Client: The target is the pyocin activator protein PrtN from Alphaproteobacteria, or possibly one domain of it: MLIREIEKFLRRYDMPVTKFGRLAAHDPRFVLDLRMGRIPRENTRKKVEHFMNKYAETEAGKECAQ

My starting design is an antibody Fv, numbered sequentially along each chain: VH: QVHLQQSGAELLRPGTSVKMSCKASGYTFTFDYVGWTKQRPGHGLEWIGDILDGIGIANYNEKFKGKATLTADKSSSTAYMQFSSLTSEDSAIYYCARDDGGGDDGIAYAYWGQGTSVTVSS VL: DIILTQDELSNPVTSGESVSISCRSSKSMLLYDRFYALNWFLQRPGQSPQLLIYLASKRYSGVSDRFSGSGSGTDFTLEISRVKAEDVGVYYCQQRDSDSYTFGGGTKLEIK

The predicted pose of the binder on its target:
């Protein structure tokens, strides 16, 4: 479930929900809307998943460089 | 010492296209937006769209969809905006600005380029 | 889309006085994490816009404490105390509460 992956991401990176919404979906309300049961469109889901993957790749590169 | 340097003034004919640039220094293209704004004399500021600089996902004001095309080149830290099918109504100053959507403070549009003047004459 | 409306100032302002600039939104703005996503900018003649206030009430680094922002829901205000010549220009509000950001029409500040 996308919302469960997002909540895990938010805890992992200590990211505010409005920041996530702006970056991943260009919508600061995005996480709040998902928590209220709104189902994202397929294009939005793909965009958000793409953002999370790219962010995780970038953070993993920093950890390896240690 | 974030700086946004925009490309020089353009004088163009109707029906042609233009591609202008916004080169960033003092930060790395990763997870910030570069926003674009139009200002015609006497009309104030109008948001065109933005692009997520390290990823290349663009968002557009519906008014400019199909008119503006936003791209970004991470390796050169440069964002681009292309306008097609120019008319005299496209004569304006175009600004780029850093939208630090990834910043913890929620600060956005703190850094602006100097503007690119576009004149479309018949 | 969210439309932002700014009123004109009726008269030039006397140097040293205080002025209030209004920004009204067509939709109630979301109060999220105790903040509203509304910015204030000053554009001096011939210059790029400069950020004054973000999140409706927070002053950007280096901005004089003569500037303050307030408001909620649909009504937002920029206060400028002890107006100086350097404050002359056009003030814009900007909302970032939707996926299509918008600016107000601007409010011109002149000093007599």
């Amino acid at each position: 479930m996308l919302i469960r992956e997002i909540e895990k991401f938010l805890r992992r990176y200590d990211m505010p929900v409005t920041k996530f919404g702006r970056l991943a979906a260009h919508d600061p309300r995005f996480v709040l809307d998902l928590r209220m049961g709104r189902i994202p469109r397929e294009n939005t889901r793909k965009k958000v998943e793409h953002f999370m993957n790219k962010y995780a790749e970038t953070e993993a590169g920093k950890e390896c460089a240690q | 010492q974030v700086h946004l340097q925009q490309s020089g003034a353009e004088l163009l004919r109707p029906g042609t296209s233009v591609k202008m640039s916004c080169k960033a220094s003092g930060y790395t293209f990763t997870f910030d937006y570069v926003g674009w704004t139009k200002q015609r004399p006497g009309h104030g500021l109008e948001w065109i769209g933005d692009i997520l600089d390290g990823i290349g996902i663009a968002n557009y004001n519906e008014k400019f969809k199909g008119k503006a095309t936003l791209t970004a080149d991470k390796s050169s830290s440069t964002a681009y905006m292309q306008f097609s099918s120019l008319t005299s109504e496209d004569s304006a100053i175009y600004y780029c600005a850093r939208d630090d959507g990834g910043g913890d403070d929620g600060i956005a549009y703190a850094y602006w380029g100097q503007g690119t003047s576009v004149t479309v004459s018949s | 889309d969210i439309i932002l409306t700014q009123d004109e100032l009726s008269n030039p302002v006397t140097s040293g006085e205080s002025v209030s600039i209004s920004c009204r939104s067509s939709k109630s703005m979301l109060l999220y994490d105790r903040f509203y996503a509304l910015n204030w900018f000053l554009q001096r003649p011939g210059q790029s816009p400069q950020l004054l206030i973000y999140l409706a009430s927070k002053r950007y680094s280096g901005v004089s404490d003569r500037f303050s922002g307030s408001g909620s829901g649909t009504d937002f205000t920029l206060e400028i105390s002890r107006v100086k010549a350097e404050d002359v220009g056009v003030y814009y509000c900007q909302q970032r509460d939707s996926d299509s950001y918008t600016f107000g029409g601007g409010t011109k500040l002149e000093i007599k």

How does it sit?

Consultant: Every structure and binding verdict here is a prediction, untested by experiment. The target's loop residue His26 lies among VH Tyr33, Trp47, Asp50 and Asn59 and VL Tyr101. VH Phe31, Leu52, Ile55 and Ile57 cover a helical stretch of the target from Lys47 to Thr58. Salt bridges join VH Asp104 to target Lys19 and VL Asp97 to target Arg29.

Client: What happens with VH aspartate 50 to proline, in CDR-H2?

Consultant: That is expected to hurt, so the start remains the working design. Aspartate rests against target His26 and hydrogen-bonds to it, whereas the variant has no reliable pose. Proline cannot make that side-chain bond and may also distort the backbone.

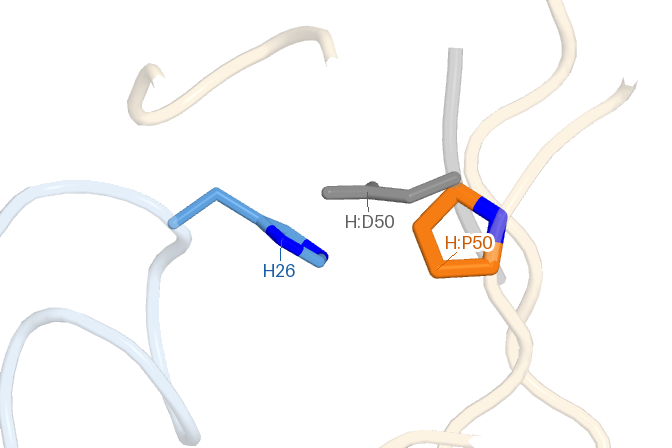
VH aspartate 50 to proline beside target His26, with the old side chain gray, the new one orange and the target blue. In every panel, a dashed line is a polar contact in that particular model; a bond that most other predictions lack is treated as absent in the text.

Client: And VL aspartate 99 to glutamate, in CDR-L3?

Consultant: This variant is more likely to bind, by the model, and becomes the working design. The backbone hydrogen bond to target His26 survives, and the longer side chain meets target Asp27. The pose shifts, bringing VL Arg96 against target Arg22. Both new contacts pair like charges, so any benefit probably comes from fit.

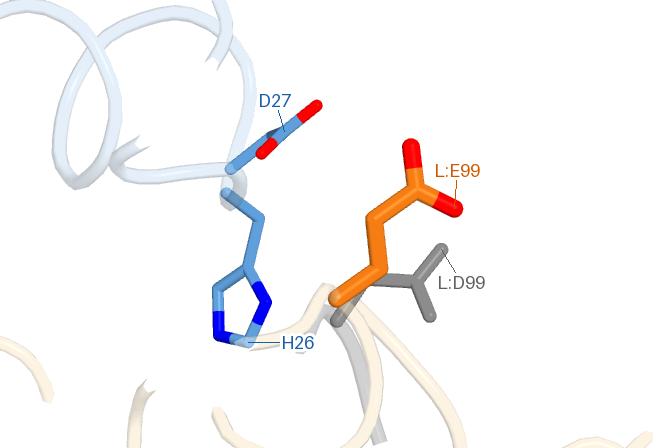
VL aspartate 99 to glutamate, with target His26 and Asp27.

Client: What about VH isoleucine 55 to tyrosine, in CDR-H2?

Consultant: It is expected to hurt badly and is dropped. Isoleucine lies against target Phe51 and Lys54, but with tyrosine the complex cannot be placed with confidence. The ring may be too bulky for that spot.

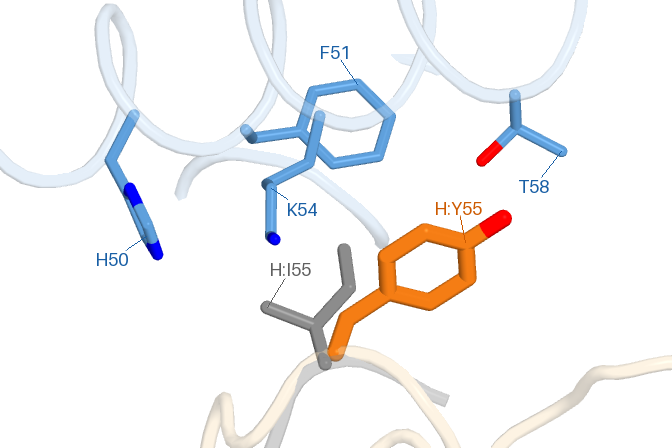
VH isoleucine 55 to tyrosine, laid onto the earlier pose, with target His50, Phe51, Lys54 and Thr58.

Client: Suppose VH glycine 106 to threonine and alanine 108 to valine, in CDR-H3, come with VL methionine 29 to leucine, in CDR-L1?

Consultant: Together they are expected to help, and all enter the working design. Neither VH position had a steady contact; now Thr106 grazes target Thr18 and Val108 grazes target Arg22. VL position 29 gives up a faint touch on target Arg29. Target Arg22 also gains salt bridges with VH Asp32 and Asp99 and a backbone hydrogen bond from VH Asp105, though it loses its bond to VH Tyr33. Pairing that positive charge may explain the gain, but no single mutation can take the credit.

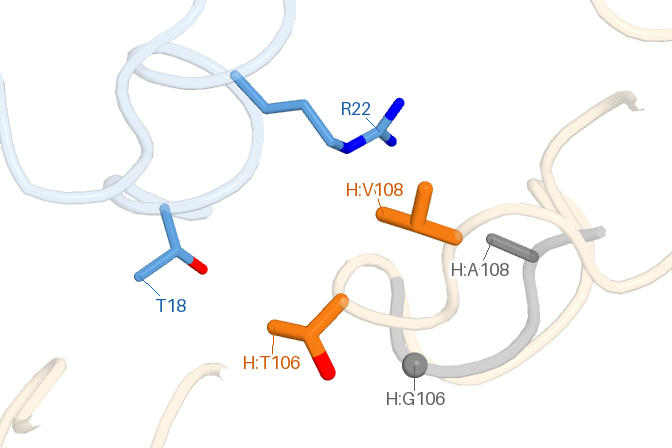
VH alanine 108 to valine and glycine 106 to threonine, with target Thr18 and Arg22.

Client: How about VH aspartate 32 to proline and tyrosine 33 to phenylalanine, in CDR-H1, plus aspartate 105 to glutamate, in CDR-H3?

Consultant: By the model, that variant is far less likely to bind, and it is set aside. VH Asp32 and Asp105 engaged target Arg22, while VH Tyr33 hydrogen-bonded to the backbone of target Leu23. No dependable pose remains. Losing a charge and a hydroxyl could both matter, but their effects cannot be separated.

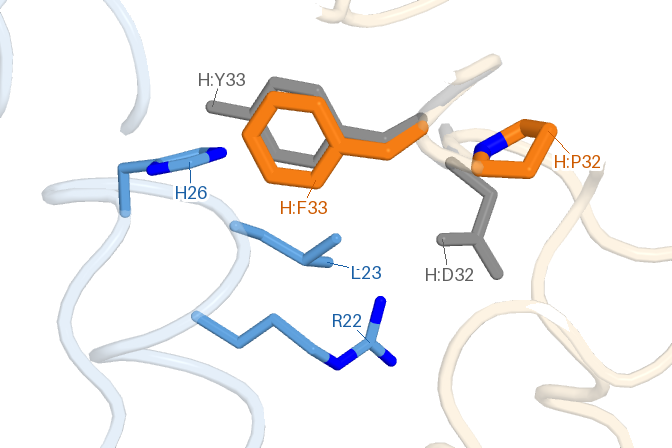
VH tyrosine 33 to phenylalanine and aspartate 32 to proline, laid onto the earlier pose, with target Arg22, Leu23 and His26.

Client: What does VH valine 34 to methionine do, in CDR-H1?

Consultant: It is expected to hurt, so valine stays. Neither residue has steady contact with the target, which leaves the result unexplained by the interface.

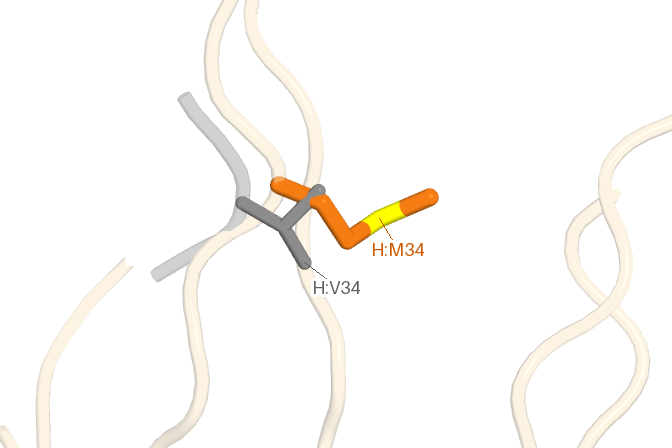
VH valine 34 to methionine, with no target residue near enough to draw.

Client: And VH threonine 106 to leucine, in CDR-H3?

Consultant: Binding is about as likely as before, by the model, and threonine is kept. Leucine turns a light touch on target Thr18 into packing against Thr18 and Pro28. Extra contact alone need not improve a design.

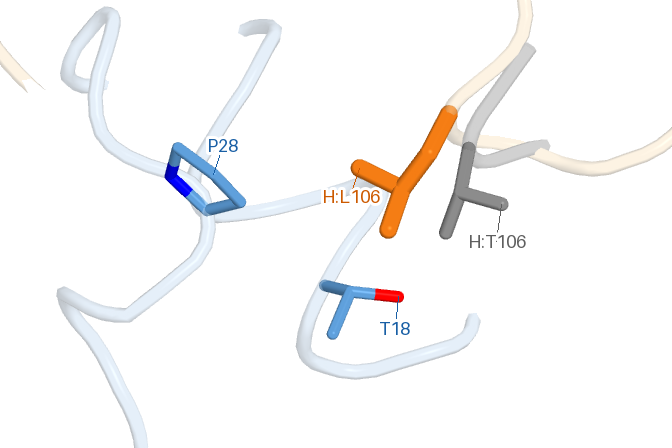
VH threonine 106 to leucine, with target Thr18 and Pro28.

Client: What about VH leucine 52 to isoleucine, in CDR-H2?

Consultant: That swap is expected to hurt and is not adopted. Both residues sit against target Leu23 and Phe51, so the contacts offer no explanation. Branching closer to the backbone may fit less comfortably.

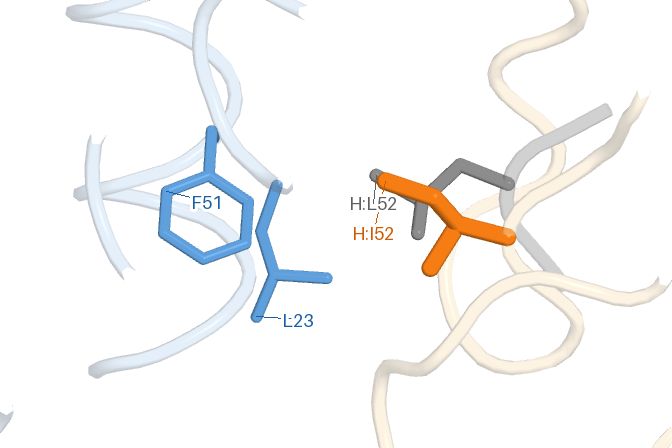
VH leucine 52 to isoleucine, with target Leu23 and Phe51.

Client: How does VH glycine 101 to aspartate fare, in CDR-H3?

Consultant: It is expected to help and joins the working design. Neither residue holds a target contact, so the effect looks indirect, perhaps through loop shape. VH Tyr33 regains its hydrogen bond to the backbone of target Arg22, and both it and VH Thr106 settle against that arginine. In exchange, VH Asp32 and Asp105 lose their bonds to it.

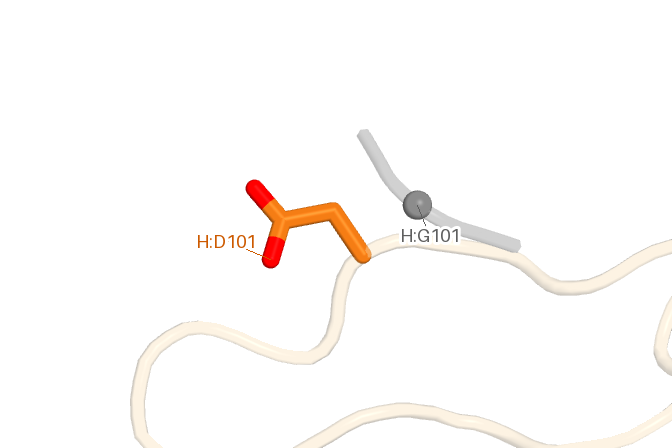
VH glycine 101 to aspartate, with no target residue near enough to draw.

Client: What if VH tyrosine 33 to aspartate and leucine 52 to isoleucine are combined with VL leucine 31 to serine, in CDR-L1?

Consultant: The model makes binding much less likely, and none is kept. VH Tyr33 touched target Arg22, Leu23 and His26, VH Leu52 met target Leu23 and Phe51, and VL Leu31 engaged target Pro28 and Arg29. The variant finds no trustworthy pose. Small polar replacements probably strip away packing, though the blame cannot be apportioned, and the isoleucine is already unfavorable alone.

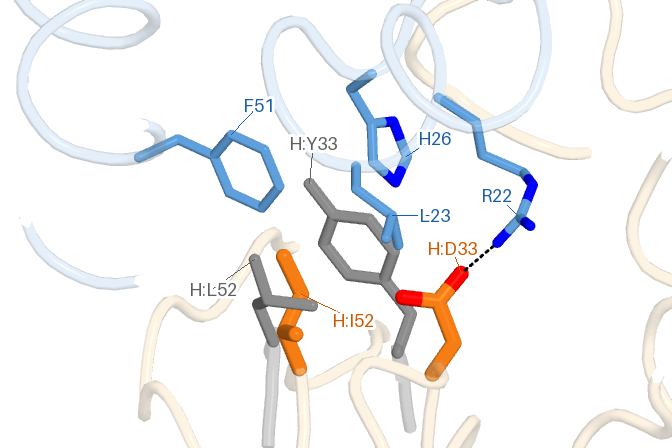
VH tyrosine 33 to aspartate and leucine 52 to isoleucine, with target Arg22, Leu23, His26 and Phe51.

Client: And VH phenylalanine 31 to tyrosine, in CDR-H1?

Consultant: This is expected to hurt, so phenylalanine stays. The ring keeps target Tyr55 but trades contact with target Thr58 for a hydrogen bond to Glu59. The pose shifts, and hydrogen bonds from VH Thr30 to target Lys62 and from VH Tyr33 to target Arg22 disappear. Those losses seem to outweigh the gains, which include a restored salt bridge between VH Asp32 and target Arg22.

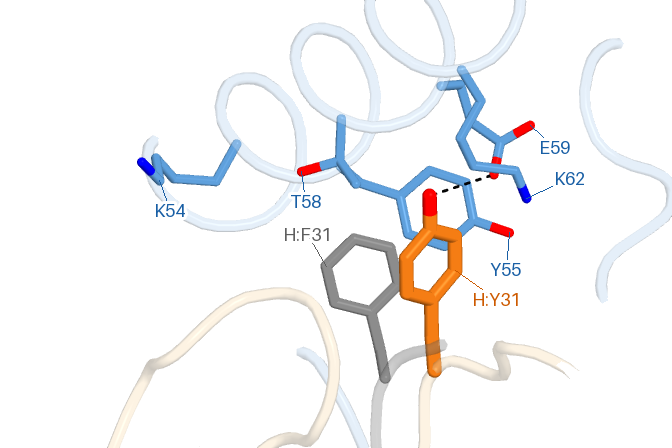
VH phenylalanine 31 to tyrosine, with target Tyr55, Thr58, Glu59 and Lys62.

Client: What about VH isoleucine 55 to glutamate?

Consultant: It is far less likely to bind, by the model, and is discarded. Packing against target Phe51 and Lys54 dwindles to glancing contact with His50 and Lys54, and the glutamate forms no salt bridge with that lysine. Taken with the tyrosine variant, this suggests a need for a compact hydrophobic side chain.

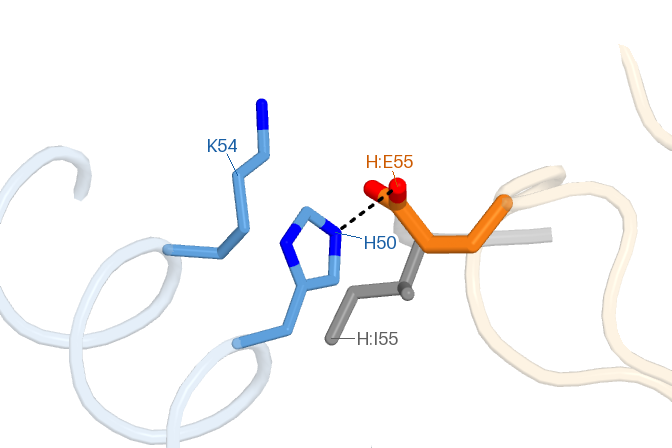
VH isoleucine 55 to glutamate, with the old binder laid onto the new pose beside target His50 and Lys54.

Client: And VH aspartate 50 to glycine?

Consultant: Glycine is expected to hurt, so aspartate remains. The hydrogen bond and packing with target His26 vanish, and glycine makes no lasting contact of its own. Since proline is also unfavorable, the carboxylate itself probably matters.

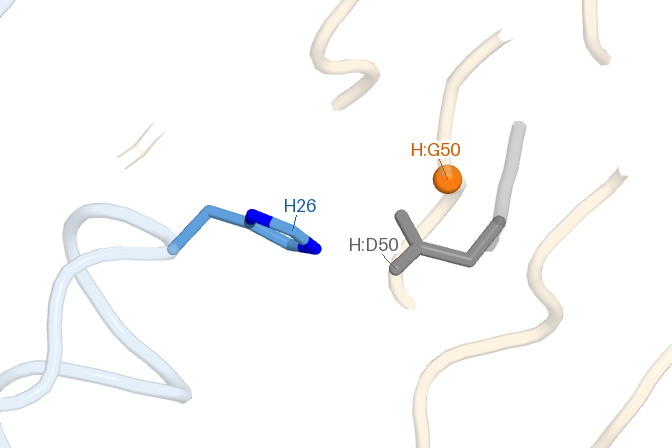
VH aspartate 50 to glycine, with target His26.

Client: How about VL tyrosine 101 to proline, in CDR-L3?

Consultant: Binding becomes less likely, by the model, and the working design is unchanged. Tyrosine hydrogen-bonds to target Arg22 and lies against both it and His26; proline holds neither. VH Tyr33 and Val108 lose their grip on that arginine too, suggesting that the ring supports a shared pocket.

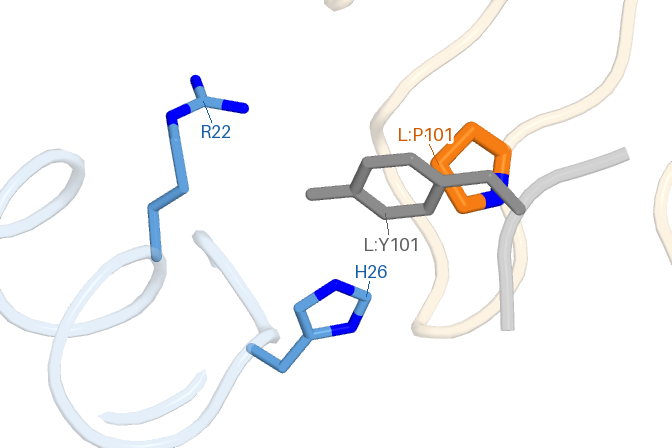
VL tyrosine 101 to proline, with target Arg22 and His26.

Client: What does VL leucine 30 to phenylalanine do, in CDR-L1?

Consultant: It is expected to help and is carried forward. A backbone hydrogen bond to target Arg29 gives way to a faint touch, while VL Tyr32 stops packing against target Leu32 and VL Tyr101 against target Arg22. These contacts do not explain the improvement.

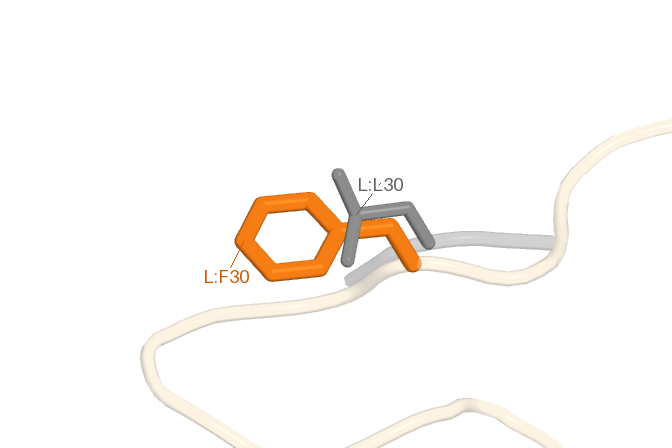
VL leucine 30 to phenylalanine, with no target residue near enough to draw.

Client: And VL arginine 96 to tyrosine, in CDR-L3?

Consultant: That is expected to make little difference, so arginine stays. Tyrosine rests on target Pro28, which arginine only brushes. VL Tyr101 gains a hydrogen bond to target His26 as VH Asp105 loses one to target Thr18, so the changes may cancel.

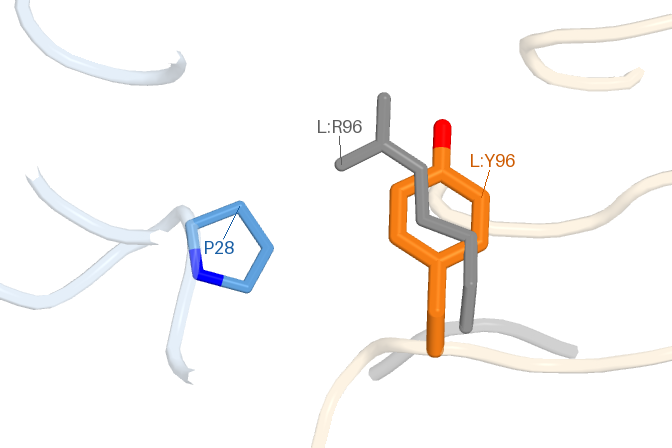
VL arginine 96 to tyrosine, with target Pro28.

Client: What about VH valine 108 to tyrosine, in CDR-H3?

Consultant: It is expected to hurt severely, and valine is retained. Either residue lies against target Arg22, but with tyrosine that arginine loses VH Tyr33 and bonds with VH Asp32 and Thr106 instead. VH Asp105 also loses its bond to target Thr18. The larger ring may force a poorer arrangement around the arginine.

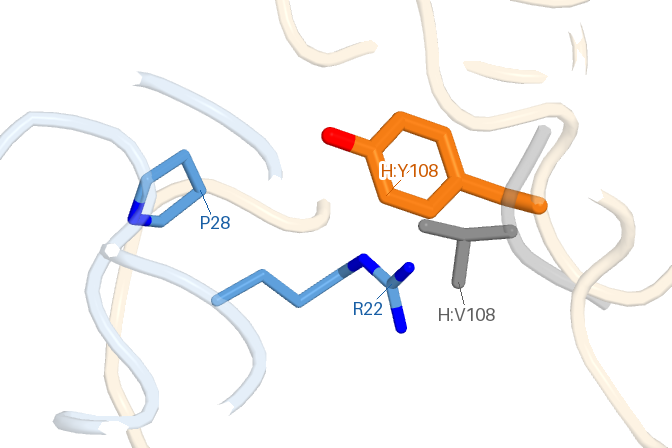
VH valine 108 to tyrosine, with target Arg22 and Pro28.

Client: Which design comes out best overall?

Consultant: The current working design, which has a confidently predicted interface and is far more likely to bind than the start, by the model. In VH it carries glycine 101 to aspartate, glycine 106 to threonine and alanine 108 to valine. In VL it carries methionine 29 to leucine, leucine 30 to phenylalanine and aspartate 99 to glutamate.

Its sequence is: VH: QVHLQQSGAELLRPGTSVKMSCKASGYTFTFDYVGWTKQRPGHGLEWIGDILDGIGIANYNEKFKGKATLTADKSSSTAYMQFSSLTSEDSAIYYCARDDDGGDDTIVYAYWGQGTSVTVSS VL: DIILTQDELSNPVTSGESVSISCRSSKSLFLYDRFYALNWFLQRPGQSPQLLIYLASKRYSGVSDRFSGSGSGTDFTLEISRVKAEDVGVYYCQQRDSESYTFGGGTKLEIK

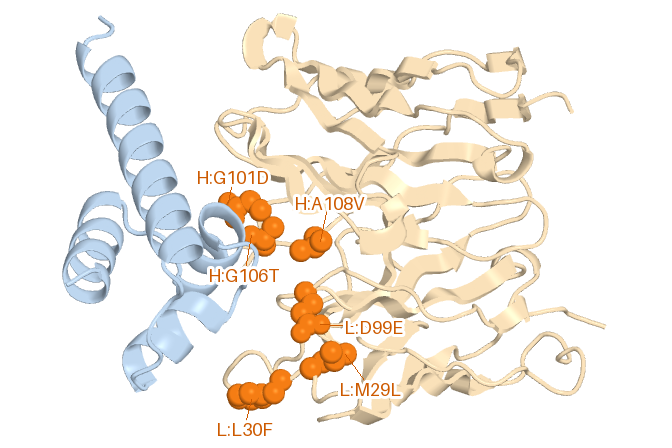
The whole final complex, with the target pale blue, the binder pale orange and side chains that differ from the start as orange spheres.

Client: So what does this target want from a binder?

Consultant: The predictions favor enclosing target His26 and Arg22. The histidine suits a hydrogen-bonding aspartate at VH 50, with VH Trp47 and Asn59 alongside. Tyrosines at VH 33 and VL 101 reach both target residues, supplying rings and hydrogen bonds. The arginine takes a countercharge from VH Asp99 and packing from modest side chains at VH 106 and 108.

Along the target's helices, the predictions favor hydrophobic residues of a particular shape: VH Phe31 on target Tyr55 and Thr58, VH Leu52 on target Leu23, and VH Ile55 on target Phe51 and Lys54. They also favor VL Glu99, along with VH Asp101 and VL Phe30, two residues with little or no direct contact.

They argue against tyrosine at VH 31, 55 or 108, glutamate at VH 55, and removing the side chains around target His26. Even mild swaps at VH 34 and 52 carry a predicted cost, and a new contact is worth having only when weighed against those it displaces.